# A minibinder on the sheet of holo-[acyl-carrier-protein] synthase

The surface covered by this binder is mostly β-sheet, with a hydrophobic face, an exposed strand edge and a rim of polar and charged side chains. It belongs to holo-[acyl-carrier-protein] synthase from Hydrogenibacillus.

Target sequence: MIVGVGIDLVDQARLARLLERRPRFIERVLTPAERAALPAEGRRRLEFISGRFAAKEALAKAFGTGIGGRFSFQDISLLPGPGGRPAVRAEGDRLKAALGAPGDVRIHVAISHERSHTVAVAIVERWSSAPRLDIDMG

Starting binder, 83 residues: DLEGLSEEEERRLFEEAEEELVEIFEELGFSKKEAQEIARAFLKALRKFFRNPKFSEEIEKDLKEYLQKRFGNKDVDVRVDAN

Structure prediction before any mutation:
Amino acid sequence: MIVGVGIDLVDQARLARLLERRPRFIERVLTPAERAALPAEGRRRLEFISGRFAAKEALAKAFGTGIGGRFSFQDISLLPGPGGRPAVRAEGDRLKAALGAPGDVRIHVAISHERSHTVAVAIVERWSSAPRLDIDMG
Amino acid sequence: DLEGLSEEEERRLFEEAEEELVEIFEELGFSKKEAQEIARAFLKALRKFFRNPKFSEEIEKDLKEYLQKRFGNKDVDVRVDAN
């Protein structure tokens, strides 16, 4: 069951200017694991940062609290995965506690880039771990 | 204020987003046809927001109503914003 949806748009030119003025922004937004995968320079670097920023903002909206409540930038990593879509990994205990068992809550993120814009959609779904109550034993 | 994209650039942005959304909805257990229908509803909201960011509340309401009708979940929350 889908319980939350967040959508975020990022202007890459504005982000690039922010990064020039505040280079520590990367450390605020990206986890150590994400920084290890960060492209060294160029368009791919900007898209990597923009994508993770947009995705984490979208995810915070999908949880309904924004950054700082139940969710911070450091609570999740979006790492390169097979097939192009980033793999989502919970970091630390705050988000793992909110997620419970792997079947309780699932996070899905879609990220798309074009020259000057990034769009991210985050979808949070909640699963029931209980057996079905309507089993008919005849 | 979002910078405008050419029509072709905008199409590529949202086509890529739609493809990823279809994959997500298939992972959620929908058929390909159903996943495409739901992804198109998301795409419509995304494009509307991209072109008219000041209507974020209307877009949130419309997508929320769609999801509530489609999935029967009264408690779904939808938030849309730009950075």
């Amino acid at each position: 069951m889908i319980v939350g949806v967040g959508i975020d748009l990022v202007d890459q030119a504005r982000l690039a200017r922010l990064l020039e003025r505040r280079p520590r922004f990367i450390e605020r937004v990206l986890t150590p694991a994400e920084r290890a995968a960060l492209p060294a320079e160029g368009r791919r670097r900007l898209e990597f940062i923009s994508g993770r920023f947009a995705a984490k903002e979208a995810l915070a909206k999908a949880f309904g609290t924004g950054i700082g409540g139940r969710f911070s930038f450091q609570d999740i990593s979006l790492l390169p995965g097979p097939g192009g879509r980033p793999a989502v990994r919970a970091e630390g205990d705050r988000l793992k506690a909110a997620l419970g068992a792997p079947g309780d809550v699932r996070i899905h993120v879609a990220i798309s880039h074009e020259r000057s814009h990034t769009v991210a959609v985050a979808i949070v779904e909640r699963w029931s771990s209980a057996p079905r109550l309507d089993i008919d034993m005849g | 204020d979002l910078e405008g994209l050419s029509e072709e650039e905008e199409r590529r942005l949202f086509e890529e987003a739609e493809e990823e959304l279809v994959e997500i909805f298939e992972e959620l257990g929908f058929s390909k046809k159903e996943a495409q229908e739901i992804a198109r509803a998301f795409l419509k909201a995304l494009r509307k927001f991209f072109r008219n960011p000041k209507f974020s509340e209307e877009i949130e309401k419309d997508l929320k109503e769609y999801l509530q009708k489609r999935f029967g979940n009264k408690d779904v929350d939808v938030r849309v914003d730009a950075n």

The binder's first two helices lie across target Val5, Ile7, Ala110, Val119, Val121 and Ile123, while its C-terminal strand pairs with the target backbone from Val3 to Leu9. All structures and binding outcomes here are computed, not measured. Each variant is built on, and compared with, the best design so far, called the parent.

## N83S

The binder's last residue, Asn83, hydrogen-bonds to target Asp8, rests against Phe53 and pairs its backbone with Leu9 and Asp11. Serine is predicted to strengthen binding and is carried forward. It keeps all these contacts except the bond to Asp11, suggesting that a smaller polar group fits more easily beside Asp8.

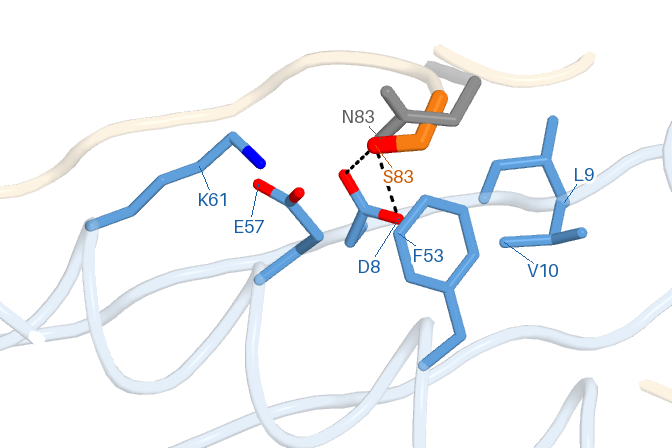
N83S, with the old side chain gray, the new one orange, and target residues including Asp8, Leu9 and Phe53 blue. In every panel, a dashed line is a polar contact in that particular model; a bond that most other predictions lack is treated as absent in the text.

## R12Q + I24E + F25Y

In the binder's first helix, Arg12 forms a salt bridge with target Glu114, Ile24 touches target His108 and Ala110, and Phe25 meets target Ile123. The variant comes out far behind in the prediction. No reliable bound arrangement emerges. Losing a salt bridge while adding polar groups to a hydrophobic face is a plausible cause.

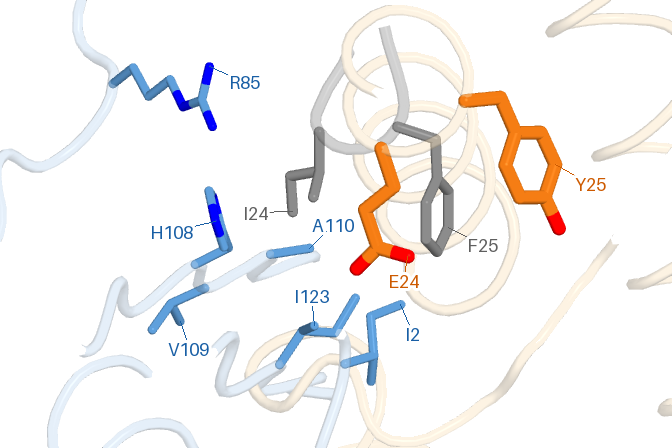
I24E and F25Y overlaid on the parent's pose, near target His108, Ala110 and Ile123.

## E16P + F42W + D81E

Binder Glu16 hydrogen-bonds to target Ser112, and binder Phe42 covers target Val5, Val121 and Ile123. Binder Asp81 pairs with target Ile7 and Leu9 and touches Lys61. Predicted binding is much weaker. Proline nearly loses Ser112, tryptophan loses Val121, and Glu81 gives up the Leu9 pairing while gaining a bond to Lys61. Proline, which lacks an amide hydrogen, may also disturb the helix.

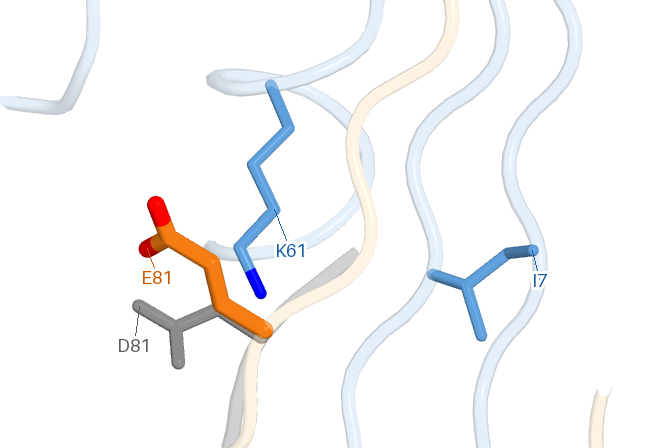
D81E beside target Ile7 and Lys61.

## E23Q + F25D + L28F

Binder Glu23 forms a salt bridge with target Arg85, binder Phe25 touches target Ile123, and binder Leu28 lies against target Ile2, His108 and Glu125. This variant is predicted to bind far worse and cannot be placed on the target with confidence. A carboxylate facing Ile123 would be costly to desolvate, though the three effects are not separated.

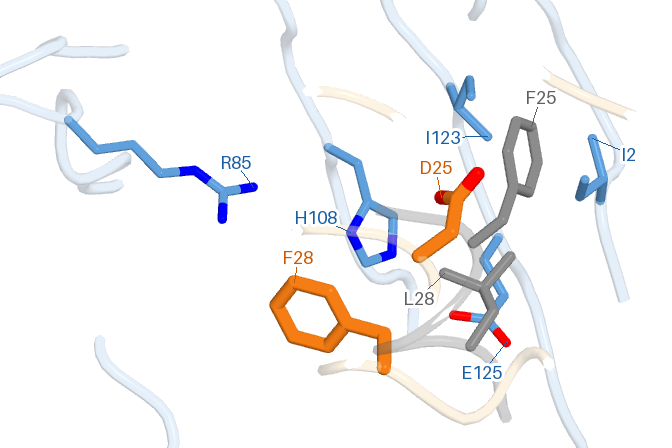
L28F and F25D overlaid on the parent's pose, near target Ile2, His108, Ile123 and Glu125.

## D1N + D77E + S83A

Binder Asp1 grazes target Asp11 and His117, binder Asp77 pairs with target Val3 and Val5, and binder Ser83 hydrogen-bonds to target Asp8. Together the substitutions are predicted to weaken binding. Asn1 gains a backbone hydrogen bond to His117 and Glu77 keeps the pairing, but Ala83 can bond to Asp8 only through its backbone. The missing hydroxyl may contribute to the loss.

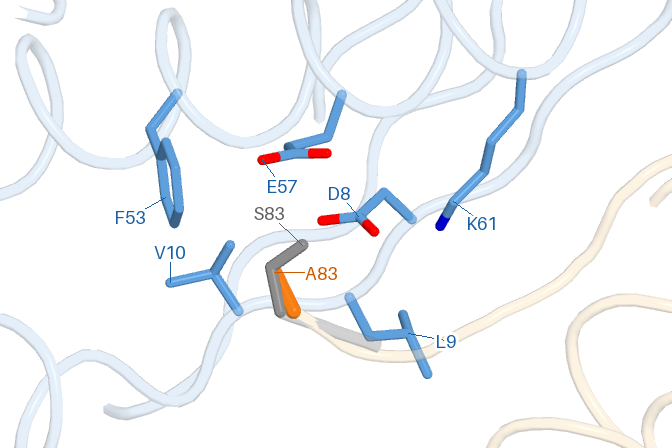
S83A near target Asp8, Leu9 and Phe53.

## S83K

Binder Ser83, which contacts target Asp8, Leu9 and Phe53, now changes alone. Lysine is predicted to diminish binding sharply. It gains a salt bridge with target Glu57 and a backbone bond to Arg14 but loses the bond to Asp8. A new ion pair apparently cannot replace a compact hydrogen-bonding group here.

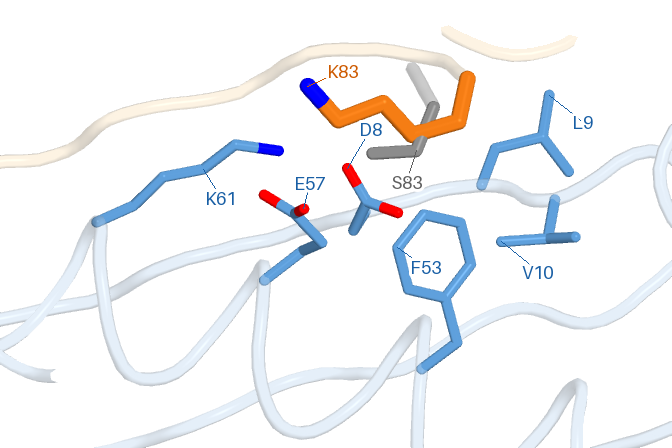
S83K near target Asp8, Phe53, Glu57 and Lys61.

## L67I + F71Y

In the binder's third helix, Leu67 just reaches target Val5, and Phe71 rests on target Ile2. The pair falls far behind the parent in the prediction. Both positions keep similar contacts, while binder Phe42 loses target Ile123 and the first helix gains hydrogen bonds. These shifts do not explain so large a drop.

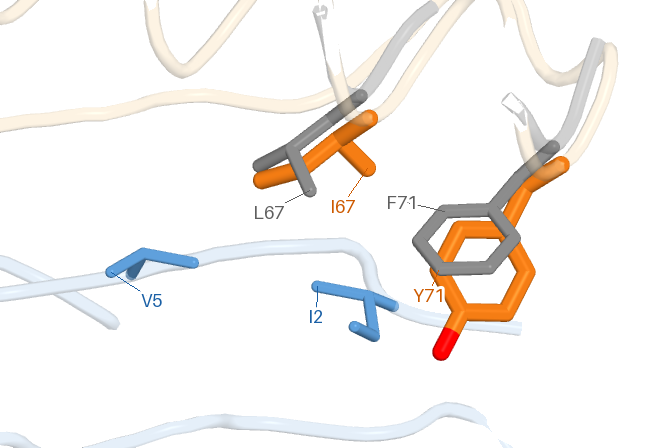
F71Y and L67I beside target Ile2 and Val5.

## A17R

Ala17, in the binder's first helix, lightly touches target Ser112 and Val119. With arginine, predicted binding is far weaker, and no dependable model of the complex is found. The helix probably lies too close to the sheet here to admit a long, charged side chain.

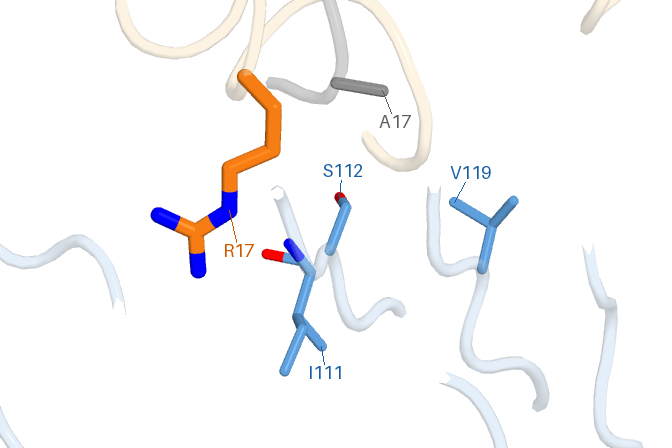
A17R near target Ile111, Ser112 and Val119.

## L2V + D77N + R79Q

Binder Leu2 touches target Leu9. On the binder's strand, Asp77 pairs with target Val3 and Val5, while Arg79 pairs with target Val5 and Ile7 and lies against Lys61. The combination is predicted to boost binding and becomes the parent. Val2 has no lasting contact, but the pairing survives and Asn77 adds hydrogen bonds to the backbone of target Lys61 and Ala62. These bonds may help, as may removing a positive charge beside Lys61.

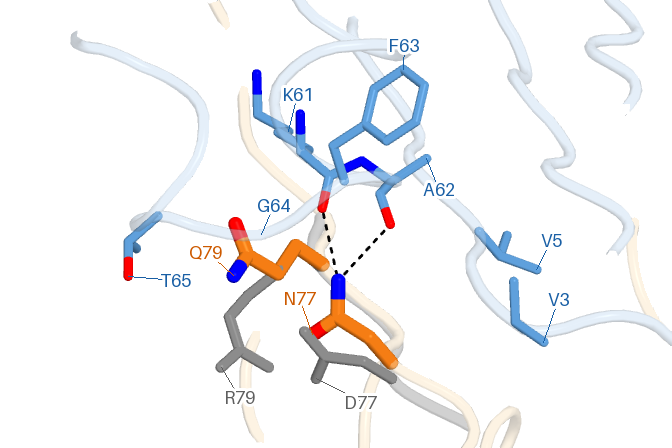
D77N and R79Q near target Val3, Val5, Lys61 and Ala62.

## E3K

Glu3, in the binder's opening loop, only brushes target His117. Reversing its charge leaves predicted binding about the same, and the parent stays. Lys3 merely skims target Ser116, consistent with a largely exposed position.

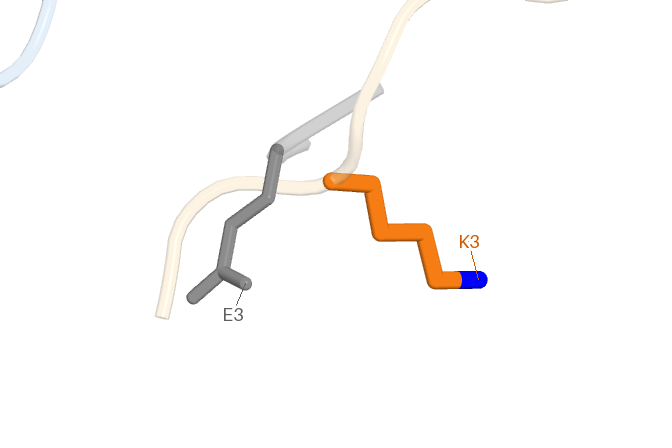
E3K, with no target residue close enough to be drawn.

## E20Q + D81G

Binder Glu20 touches target Arg85 and Ala110 and hydrogen-bonds to the backbone of Ile111. Binder Asp81 pairs with target Ile7 and Leu9 and touches Lys61. The variant comes out ahead in the prediction and is the new parent. Gln20 keeps the same contacts, and Gly81 keeps the pairing without touching Lys61. Binder Leu46 shifts from target Ile7 and Val121 to Val119. The contacts offer no clear explanation, although neutral residues may be cheaper to bury than carboxylates.

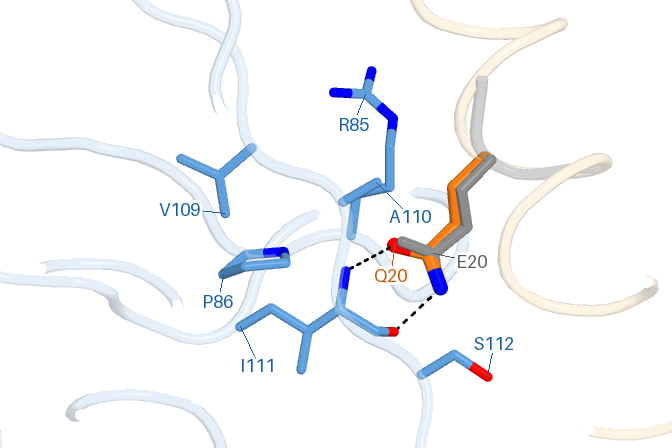
E20Q near target Arg85, Ala110 and Ile111.

## E16N + N73Q + V80I

Binder Glu16 bonds to target Ser112, binder Asn73 touches target Met1 and bonds to the Ile2 backbone, and binder Val80 meets target Ile7. The prediction is essentially level with the parent, which is retained. Each replacement preserves these contacts, probably because it offers similar bonding or packing.

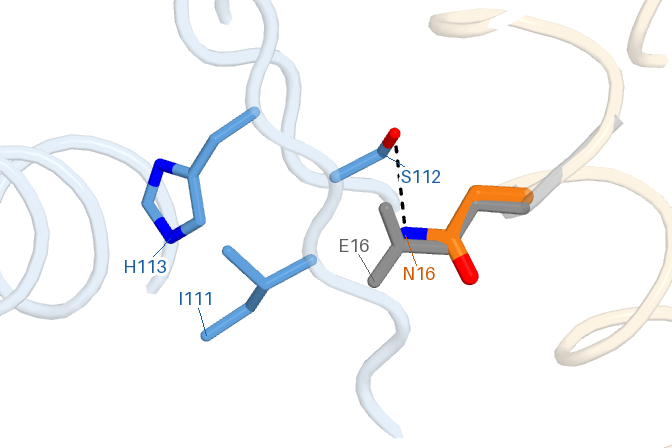
E16N beside target Ile111, Ser112 and His113.

## F42Y + F71H + Q79N

Binder Phe42 covers target Val5, Val121 and Ile123, binder Phe71 sits on target Ile2, and binder Gln79 pairs with the target strand beside Lys61. This set is predicted to bind worse. Tyr42 loses Val121 and His71 scarcely reaches Ile2, although Asn79 adds a bond to the Lys61 backbone. Poorer hydrophobic packing may outweigh that bond.

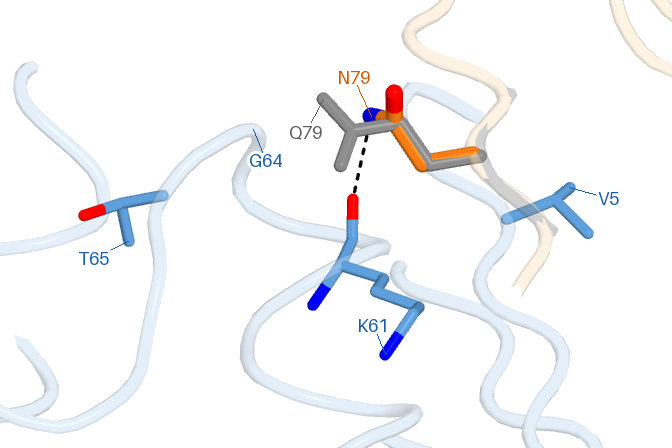
Q79N near target Val5, Lys61, Gly64 and Thr65.

## N73Q

Binder Asn73 lies against target Met1 and hydrogen-bonds to the backbone of Ile2. Lengthening it makes little difference to predicted binding, and the substitution is not kept. Binder Leu28 and Val76 lose some packing, but glutamine retains both contacts, so either amide seems to serve.

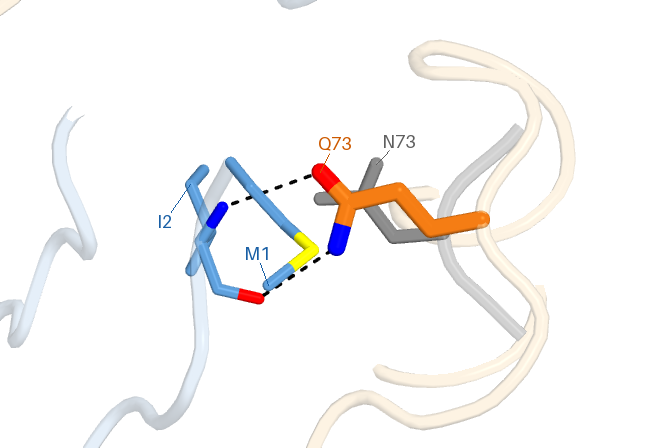
N73Q beside target Met1 and Ile2.

## E16D + L28F + F42L

Binder Glu16 bonds to target Ser112; binder Leu28 touches target Ile2, His108 and Glu125; and binder Phe42 spans target Val5, Val121 and Ile123. Predicted binding hardly moves, so the parent stands. Asp16 and Phe28 keep their partners, while Leu42 holds only Ile123. Binder Leu46 and Leu67 now reach target Ile7 and Val5, respectively, which may compensate.

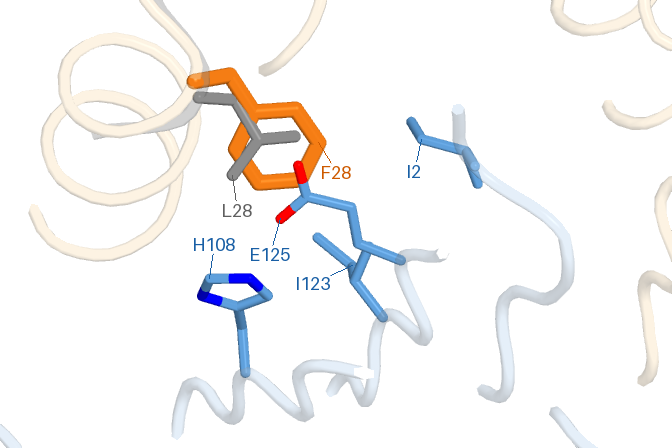
L28F near target Ile2, His108, Ile123 and Glu125.

## N73Q + V76I

In the loop before the binder's strand, Asn73 contacts target Met1 and Ile2, and Val76 touches target Ile2 and Val3. The variant comes out about even in the prediction and is not adopted. Gln73 keeps its contacts and Ile76 retains only Ile2, suggesting that this loop tolerates small packing changes.

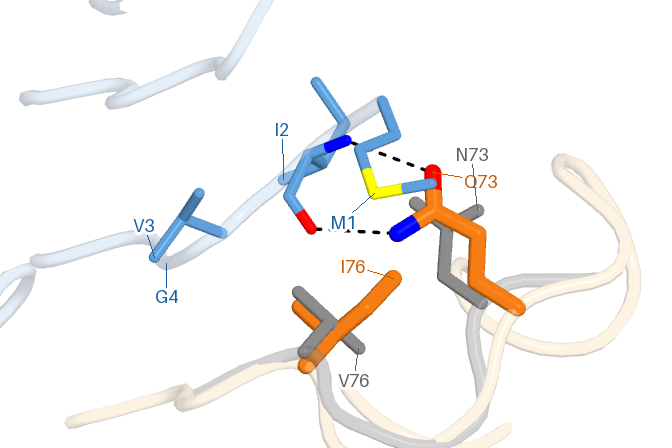
N73Q and V76I beside target Met1, Ile2 and Val3.

## G4T + E16L + A45W

Binder Gly4 makes a backbone hydrogen bond to target Arg115, binder Glu16 bonds to target Ser112, and binder Ala45 grazes target Ile7. No appreciable change in binding is predicted, and the parent remains. Thr4 keeps its bond, Leu16 loses the one to Ser112, and Trp45 finds no consistent partner. A new salt bridge from binder Glu3 to target Arg115 may offset the loss.

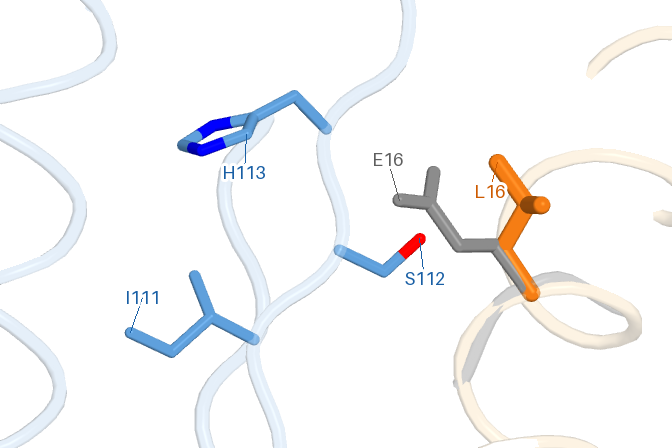
E16L beside target Ile111, Ser112 and His113.

## E16N + K32R

Binder Glu16 bonds to target Ser112, whereas binder Lys32 has no persistent target contact. Predicted binding is about that of the parent, and neither substitution is kept. Asn16 only brushes target Ser112 and His113, and Arg32 stays off the interface. The bond from position 16 therefore appears dispensable.

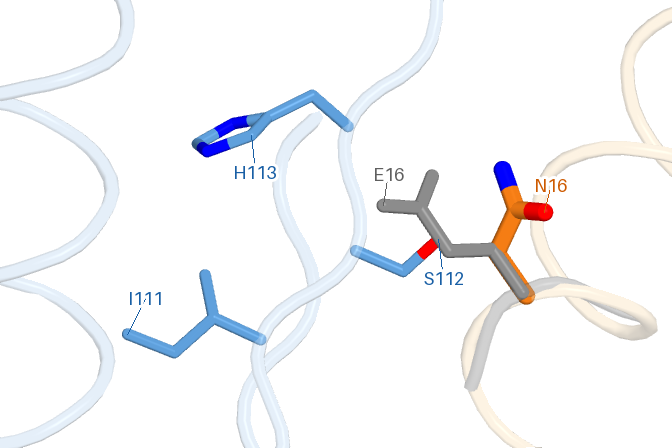
E16N near target Ile111, Ser112 and His113.

## The resulting binder: L2V + E20Q + D77N + R79Q + D81G + N83S

The best design overall carries these six substitutions. It is predicted to bind far better than the starting binder, and its interface is modelled with confidence.

Final sequence: DVEGLSEEEERRLFEEAEEQLVEIFEELGFSKKEAQEIARAFLKALRKFFRNPKFSEEIEKDLKEYLQKRFGNKDVNVQVGAS

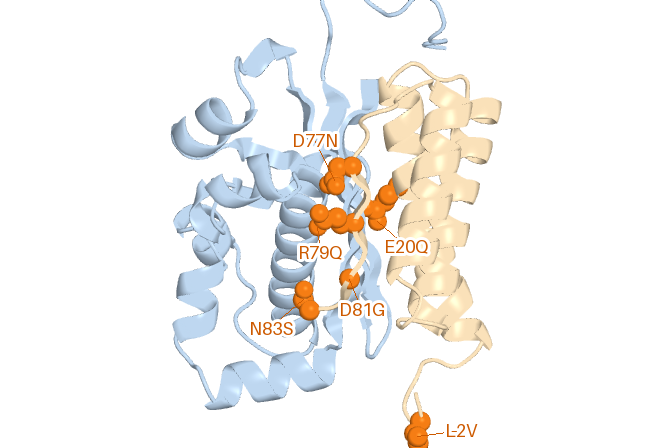
The final complex, with the target pale blue, the binder pale orange and the side chains that differ from the start as orange spheres.

## What the target wants from a binder

The predictions favor a binder strand that extends the target's sheet through backbone bonds at positions 77, 79 and 81. Neutral Asn77, Gln79 and Gly81 suit it, as Gln20 suits the first helix, though none was tested alone. The clearest preference is at binder position 83, for a small serine that hydrogen-bonds to target Asp8.

Across the sheet's face, the favored design keeps binder Leu13, Leu21, Ile24, Phe25, Leu28, Phe42 and Phe71 hydrophobic and Ala17 small. At the rim, binder Glu9 and Arg12 form salt bridges with target Arg115 and Glu114, and binder Glu23 and Glu27 with target Arg85. Binder positions 3 and 16 allow some variety, and 73 accepts either amide.

The predictions argue directly against arginine at binder position 17 and lysine at 83. Combined substitutions also suggest avoiding acids at 24 or 25, proline within the first helix, and more polar rings in place of Phe71.